Substitutions in a nanobody designed against a PqqD family protein

The target is a PqqD family protein from a Methanophagales archaeon, possibly a single domain of it: MAEVINKKGELAKNQDGTVVLVNEKEQAFQADEPIIAIWQMCDGTRTKEDISTIVIEQTSMTTEDAEKLVSDIIGKLKEVELVT

The starting nanobody, numbered sequentially along its chain: QVQLVESGGGLVQAGGSLRLSCAASGFTSLPAYVHWYRQAPGKEREWVAAIGVLLGTTHYADSVKGRFTISRDNAKNTVYLQMNSLKPEDTAVYYCNVRAYDANLRRYSYWGQGTQVTVSS

This is the structural model for those sequences.
């Protein structure tokens, strides 16, 4: 079984209205809409492949583009400890 | 060719309801969020509501919370804005807006041409 992905941290707004994801080390990262959307899907029930399948189903991205988008976003989230 | 088509606008009495639609055509790749904005004469365009394409998460501006409901029909690739308890202050051109991203996270922004909503007292 492929490994499910668990989000860590919290979604917050700065006083200037920018949206940030805050990891467990209290480091804040600005995040665009797709990063936040993918992060929210990492709820411990979905693998990277499950997330890619949903993106393909809910959009008309090709499999190649969807897999690249999801992989790149998950990789960024791992680098900053916003997912496990 | 990418197109967003709003419909459902019109003239309605205060206290009434309208349902706006935003239908996508010419493309089928819309990850992230679909937004509604509005612009009243002489005012800046203001954000109204958004719905997430992947999970259906909804967000509302304070001025419409409790009166407007955004929803999505995934099968029809259409987003709706149900507007209840309409006030003359809701009079505006309503626009749908989509921000989509390609596999390299390059942002594309698409706007509809708008649909007029006029609320009479």
């Amino acid at each position: 079984m492929a490994e499910v992905i668990n989000k860590k941290g919290e979604l917050a707004k700065n006083q200037d209205g920018t949206v940030v994801l805050v990891n467990e080390k209290e480091q804040a990262f600005q995040a665009d809409e797709p990063i936040i959307a993918i992060w929210q899907m990492c709820d411990g029930t979905r693998t990277k492949e499950d997330i890619s399948t949903i993106v393909i189903e809910q959009t008309s991205m090709t499999t190649e583009d969807a897999e690249k988008l999801v992989s790149d976003i998950i990789g960024k989230l791992k680098e900053v400890e916003l997912v496990t | 060719q990418v197109q967003l088509v709003e419909s459902g606008g019109g003239l309605v009495q205060a206290g009434g309801s309208l349902r706006l639609s935003c239908a996508a055509s010419g493309f089928t790749s819309l990850p992230a969020y679909v937004h509604w904005y509005r612009q009243a004469p002489g005012k800046e365009r203001e954000w109204v509501a958004a719905i997430g394409v992947l999970l259906g998460t909804t967000h509302y501006a304070d001025s419409v919370k409790g009166r407007f409901t955004i929803s999505r029909d995934n099968a029809k690739n259409t987003v709706y804005l149900q507007m209840n308890s309409l006030k003359p202050e809701d009079t505006a051109v309503y626009y749908c807006n989509v921000r989509a991203y390609d596999a390299n996270l390059r942002r594309y922004s698409y706007w509809g041409q708008g649909t007029q909503v006029t609320v009479s007292s």

All structures and binding outcomes here are computed predictions, and none has been tested by experiment.

What does H35F/R99K, in the binder's CDR1 and CDR3, do to the starting design?

Result: The variant is expected to be a weaker binder. Both original residues engage target E33, H35 through a hydrogen bond and R99 through a salt bridge. Phenylalanine cannot make that hydrogen bond, and lysine keeps the charge but lacks arginine's broad bonding group. Either loss could matter, though the variant cannot be placed reliably on the target. The start remains the working design.

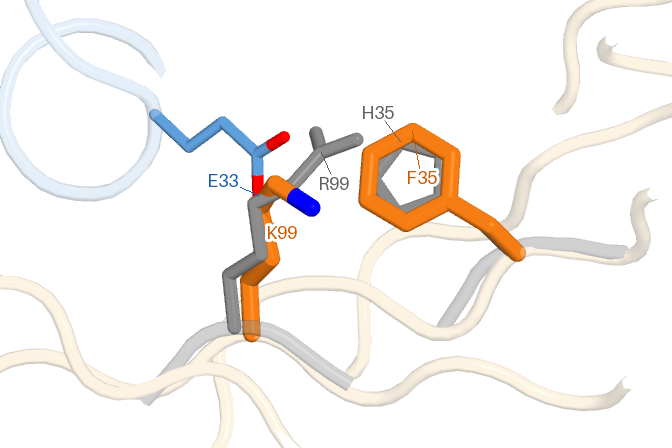
H35F/R99K is laid onto the earlier pose beside target E33, with old side chains gray, new ones orange and target residues blue. Each close-up shows one of several predicted models, with close polar atoms joined by dashes; some don't hold up in repeat predictions, and the text doesn't count them.

How does the binder respond to T28S/Y101G, also in CDR1 and CDR3?

Result: The pair is predicted to destabilize the complex severely, leaving no trustworthy binding arrangement. Binder T28 rests against target S60, while Y101 covers target D32 and P34. Serine removes only a methyl group, but glycine removes a whole side chain and loosens the backbone. That makes Y101G the likelier cause, although it is not tested alone.

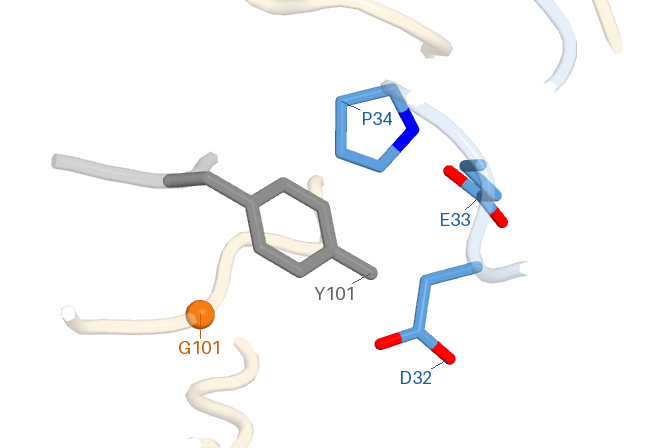
Y101G is laid onto the earlier pose near target D32, E33 and P34.

What follows from S29D in CDR1 together with L105V in CDR3?

Result: S29D/L105V is expected to hurt greatly. Binder S29 only grazes target T59 and M61, whereas L105 lies against target L69, I73 and K76. The shorter valine may fail to reach that largely nonpolar patch, and aspartate brings a charge near an acidic target. With no dependable model of the complex, these explanations cannot be separated.

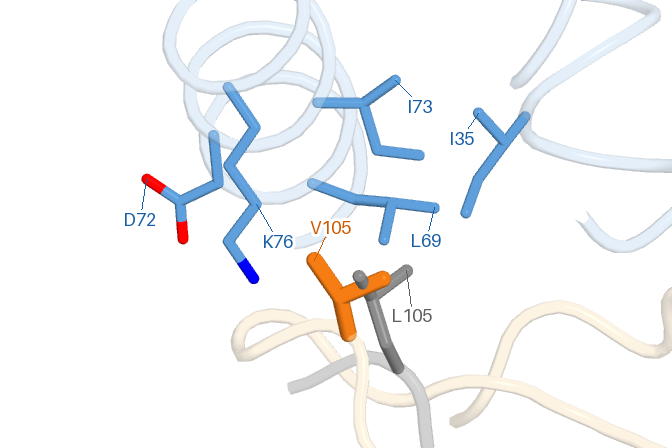
L105V is shown with target I35, L69, D72, I73 and K76.

How does the CDR3 pair Y101G/L105I compare with the working design?

Result: A much weaker binder is expected, and its position on the target is uncertain. Glycine again takes away the ring that covers target P34. Isoleucine is as large as leucine but branches nearer the backbone, which may alter the fit against target L69 and I73. Both variants containing Y101G fare badly, so this one says little about L105I itself.

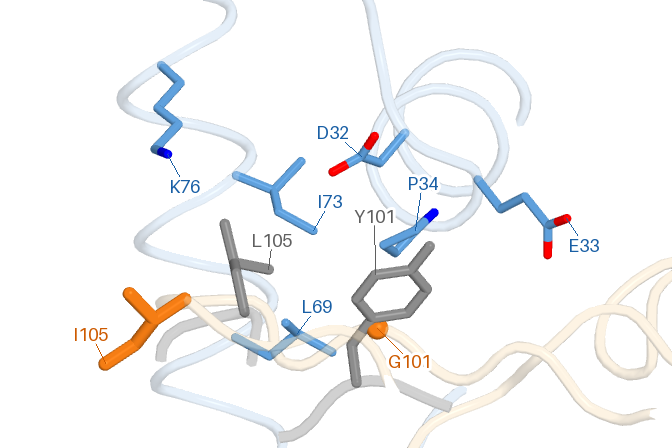
Y101G/L105I is laid onto the earlier pose with target D32, E33, P34, L69, I73 and K76.

What is the effect of L30V/A103T, in CDR1 and CDR3?

Result: These substitutions are predicted to destabilize the complex greatly, and no convincing docked structure emerges. Binder L30 has only a glancing contact with target T59, and A103 sits against target D65. Both replacements branch close to the backbone and could distort their loops, but the modest original contacts do not explain so large a drop.

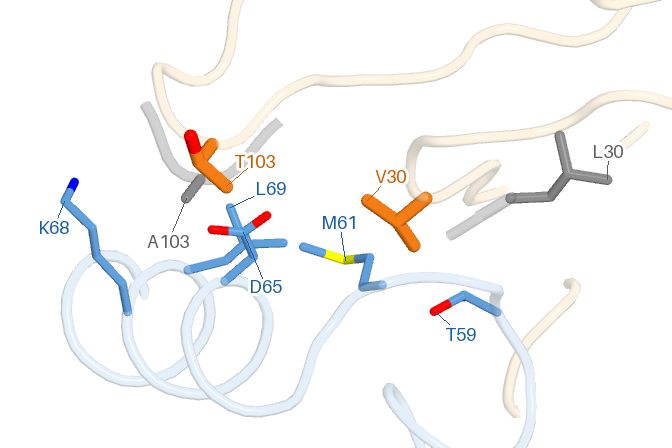
L30V/A103T is shown with target T59, M61, D65, K68 and L69.

What happens with L54I alone, in the binder's CDR2?

Result: L54I is expected to hurt badly. The original leucine nestles against target M41, V55 and Q58, while the variant finds no reliable placement. Because the two side chains are equal in size and similarly hydrophobic, the inference is that this site depends on shape, including where the side chain branches.

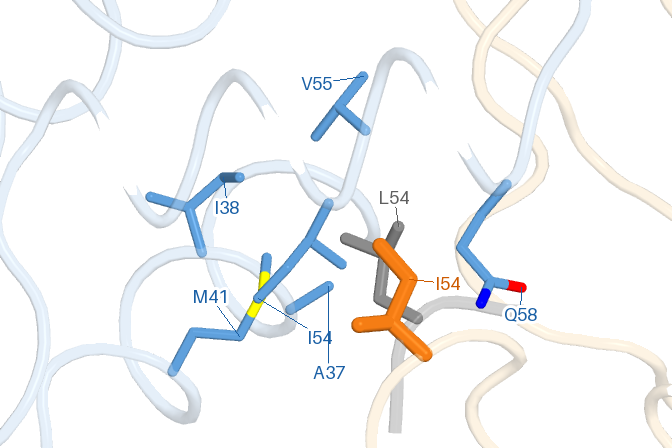
Binder L54I is shown among target A37, I38, M41, I54, V55 and Q58.

What does the CDR1 substitution S29R do?

Result: Predicted binding is essentially unchanged. Arginine skims target T59 and M61 just as serine does, and binder P31 loses its contact with target T59. Position 29 appears to lie at the rim, where a long, charged side chain has room but finds no partner. The working design stays as it is.

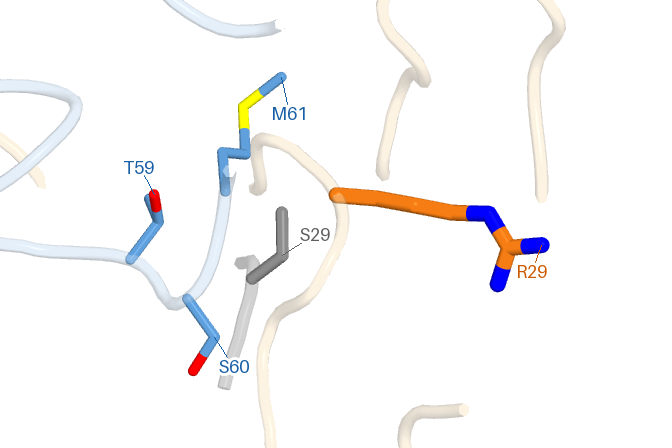
S29R is shown beside target T59, S60 and M61.

How does L55H, in the binder's CDR2, fare?

Result: The variant is expected to be a far weaker binder. Binder L55 lies against target Q40 and M41, and with histidine there the complex can no longer be modelled with confidence. A flat, polar ring is probably a poor replacement for leucine against the nonpolar methionine.

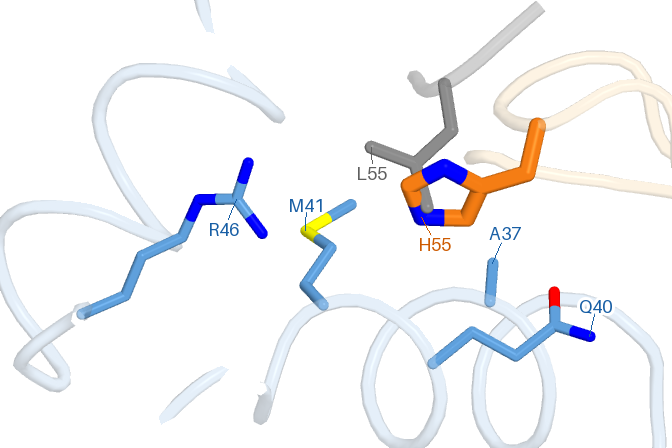
Binder L55H is shown with target A37, Q40, M41 and R46.

What comes of combining Y33A in CDR1 with D102L in CDR3?

Result: Y33A/D102L is predicted to destabilize the complex sharply, and the binding mode becomes uncertain. Binder Y33 leans on target E33 and hydrogen-bonds to target Q40, and alanine has neither the ring nor the hydroxyl for those roles. Binder D102 only brushes target L69. Losing the tyrosine is the more obvious explanation, but D102L may contribute.

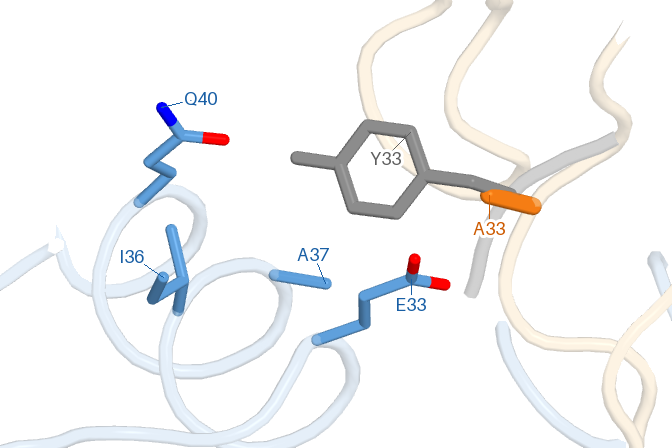
Binder Y33A is laid onto the earlier pose with target E33, I36, A37 and Q40.

What does Y101F do in CDR3?

Result: No appreciable change in binding is predicted. Phenylalanine keeps the contacts with target D32 and P34 and also touches target E33. The tyrosine hydroxyl therefore seems dispensable, with the nonpolar part of the side chain doing the work. The start is still the working design.

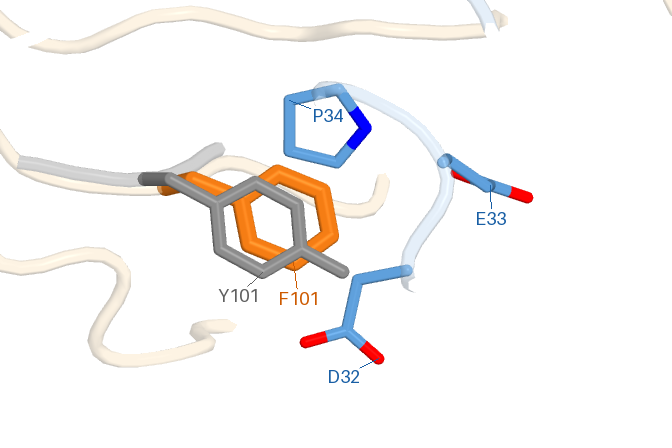
Y101F is shown against target D32, E33 and P34.

How does F27L/Y101I, in CDR1 and CDR3, affect the design?

Result: The pair is expected to help. Binder I101 keeps the contact with target P34 but leaves D32, and position 27 has no consistent target contact before or after. The nanobody settles differently, so that its S29 forms backbone hydrogen bonds with target S60 and its P31 meets target P34. In exchange, the hydrogen bonds from binder Y33 to target Q40 and binder H35 to target E33 disappear, as does binder L54's contact with target Q58.

The gain may come from this reseating, and neither substitution can be credited alone. Both are carried into the new working design.

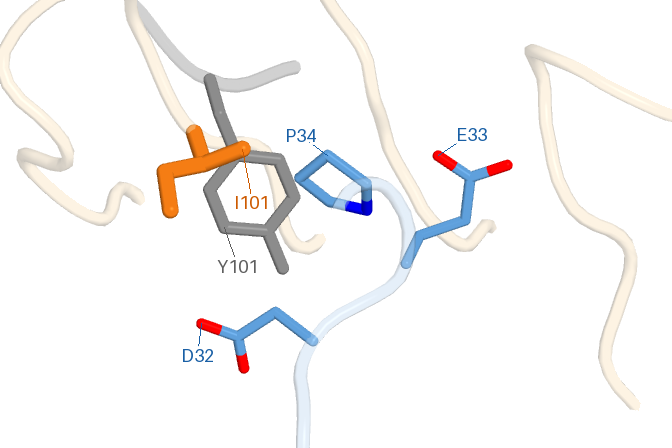
Y101I is shown with target D32, E33 and P34.

What happens when S29A is added in CDR1?

Result: S29A is predicted to stabilize the complex. Position 29 gives up its hydrogen bonds with target S60 and now only grazes target M61. As the binder repositions, its L30 reaches target L69 and its A32 meets target E33 and P34. Binder P31 leaves target P34 and M61, and binder Y33 leaves target D32.

Alanine adds little contact itself, so it probably acts by letting neighboring residues fit better. S29A joins the working design.

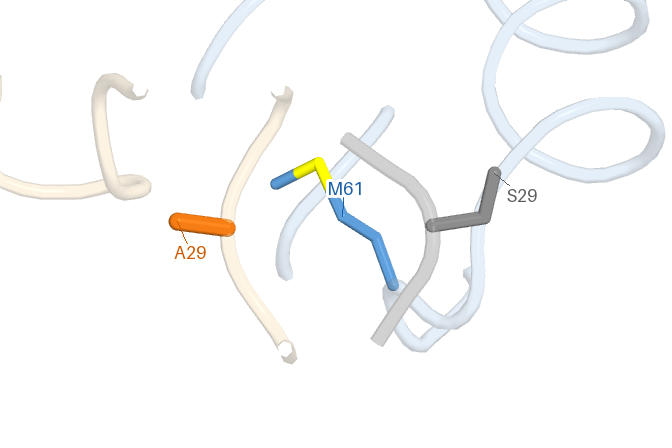
S29A is shown near target M61, with the old binder laid onto the new pose.

How does the working design take L27D/L54V, in CDR1 and CDR2?

Result: Much weaker binding is expected, with no credible arrangement of the complex. Binder L27 makes only faint contact with target S60, while binder L54 fits against the hydrophobic target residues M41, I54 and V55. Valine is shorter than leucine and branches like the isoleucine tried earlier, which fits a need for leucine's shape. The new charge at position 27 could also be responsible.

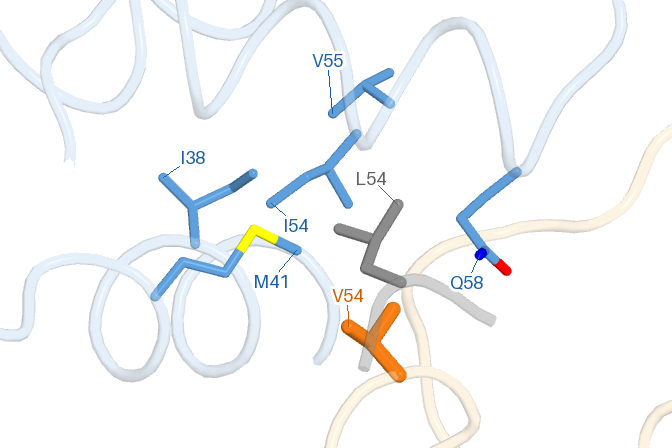
Binder L54V is shown among target I38, M41, I54, V55 and Q58.

What is the effect of L30T, in CDR1?

Result: This single substitution is expected to hurt greatly. Binder L30 rests against target L69 in the working design, and the threonine variant cannot be positioned reliably. Threonine is shorter and more polar, so it probably cannot fill this hydrophobic site. A need for leucine's reach would also fit the earlier variant containing L30V.

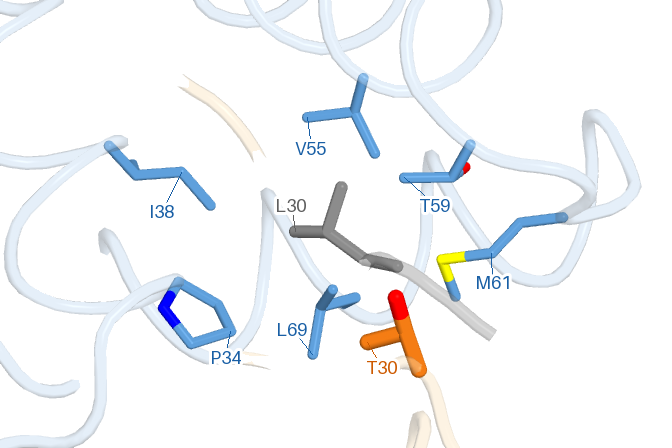
L30T is shown with target P34, I38, V55, T59, M61 and L69.

What does T28N/A103P, in CDR1 and CDR3, do?

Result: The combination is predicted to destabilize the complex substantially. Binder position 28 stays peripheral, brushing target S60 but no longer M61. Binder P103 keeps alanine's contact with target D65 and adds M61, but loses the backbone hydrogen bond to target K68.

The nanobody moves, bringing its P31 onto target P34 and its framework W47 onto target Q15 and D16. Meanwhile binder L30 leaves target L69, and binder A32 leaves target E33 and P34, reversing the contacts gained with S29A. Proline's rigid backbone may drive this, though T28N cannot be excluded.

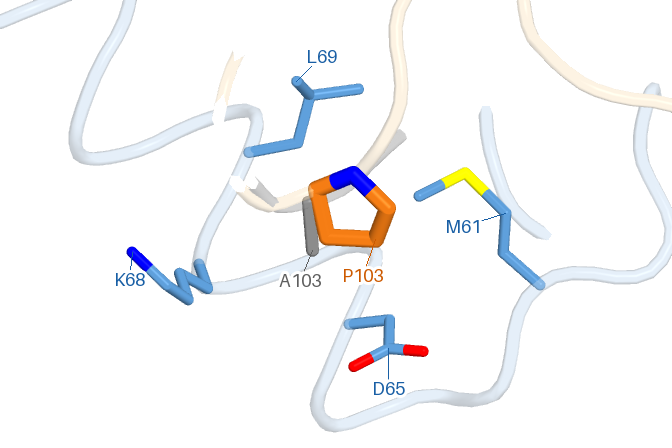
A103P is shown with target M61, D65, K68 and L69.

What follows from L27Y/D102S, in CDR1 and CDR3?

Result: The variant is expected to be a stronger binder. Where binder L27 only skims target S60, Y27 lies against target T59 and forms backbone-to-backbone hydrogen bonds with S60 and M61. Binder S102, like the aspartate before it, only brushes target L69. Binder R72 moves its hydrogen bond from the backbone of target Q58 to the side chain, while the bonds from binder N74 to target Q58 and binder A103 to target K68 are lost.

Tyrosine may seat CDR1 against the target loop, and removing a negative charge may suit this acidic surface, but the effects are not separated. Both substitutions are kept.

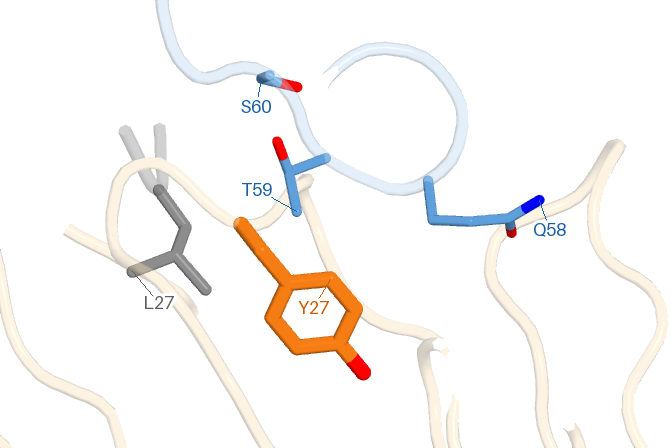
L27Y is shown beside target Q58, T59 and S60.

The best design overall carries F27Y/S29A/Y101I/D102S relative to the start. It is expected to be a far stronger binder, although its modelled interface is only moderately confident.

Its sequence is: QVQLVESGGGLVQAGGSLRLSCAASGYTALPAYVHWYRQAPGKEREWVAAIGVLLGTTHYADSVKGRFTISRDNAKNTVYLQMNSLKPEDTAVYYCNVRAISANLRRYSYWGQGTQVTVSS

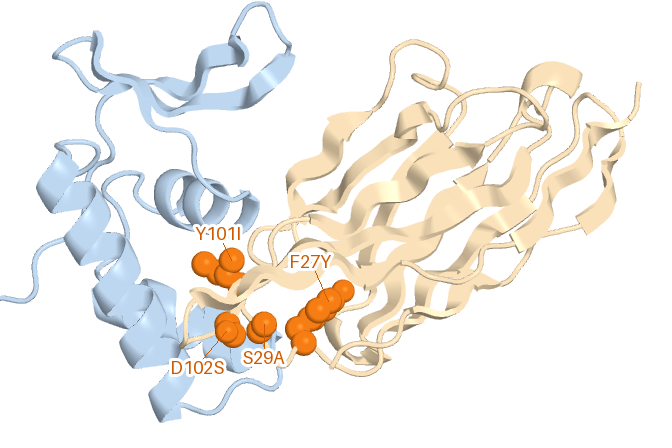
The whole final complex is shown with the target pale blue, the binder pale orange and side chains that differ from the start as orange spheres.

The predictions favor a binder that covers this target's hydrophobic patches with well-fitted side chains. In the final model, binder L30 meets target P34, I38, V55 and L69, binder L54 meets target M41, I54 and V55, and binder L55 meets target M41 and R46. Leucine is favored at all three positions, as L30T, L54I and L55H are each predicted to hurt greatly on their own. Binder position 101 appears to need a substantial nonpolar side chain over target P34, with isoleucine also reaching target I35 and L69.

Around these patches, the models favor polar partners. Binder H35 hydrogen-bonds to target E33, while binder R99 and R107 form salt bridges with target E33 and D32, respectively. Binder Y33 and R72 hydrogen-bond to target Q40 and Q58, respectively. Along the target loop from T59 to M61, the preferred design has tyrosine at binder position 27 and a small alanine at 29.

The predictions argue against shortening, rebranching or adding polarity to the central leucines. On the weaker evidence of paired substitutions, they also discourage glycine at binder position 101, proline at 103, replacing L105 and disturbing the residues that engage target E33.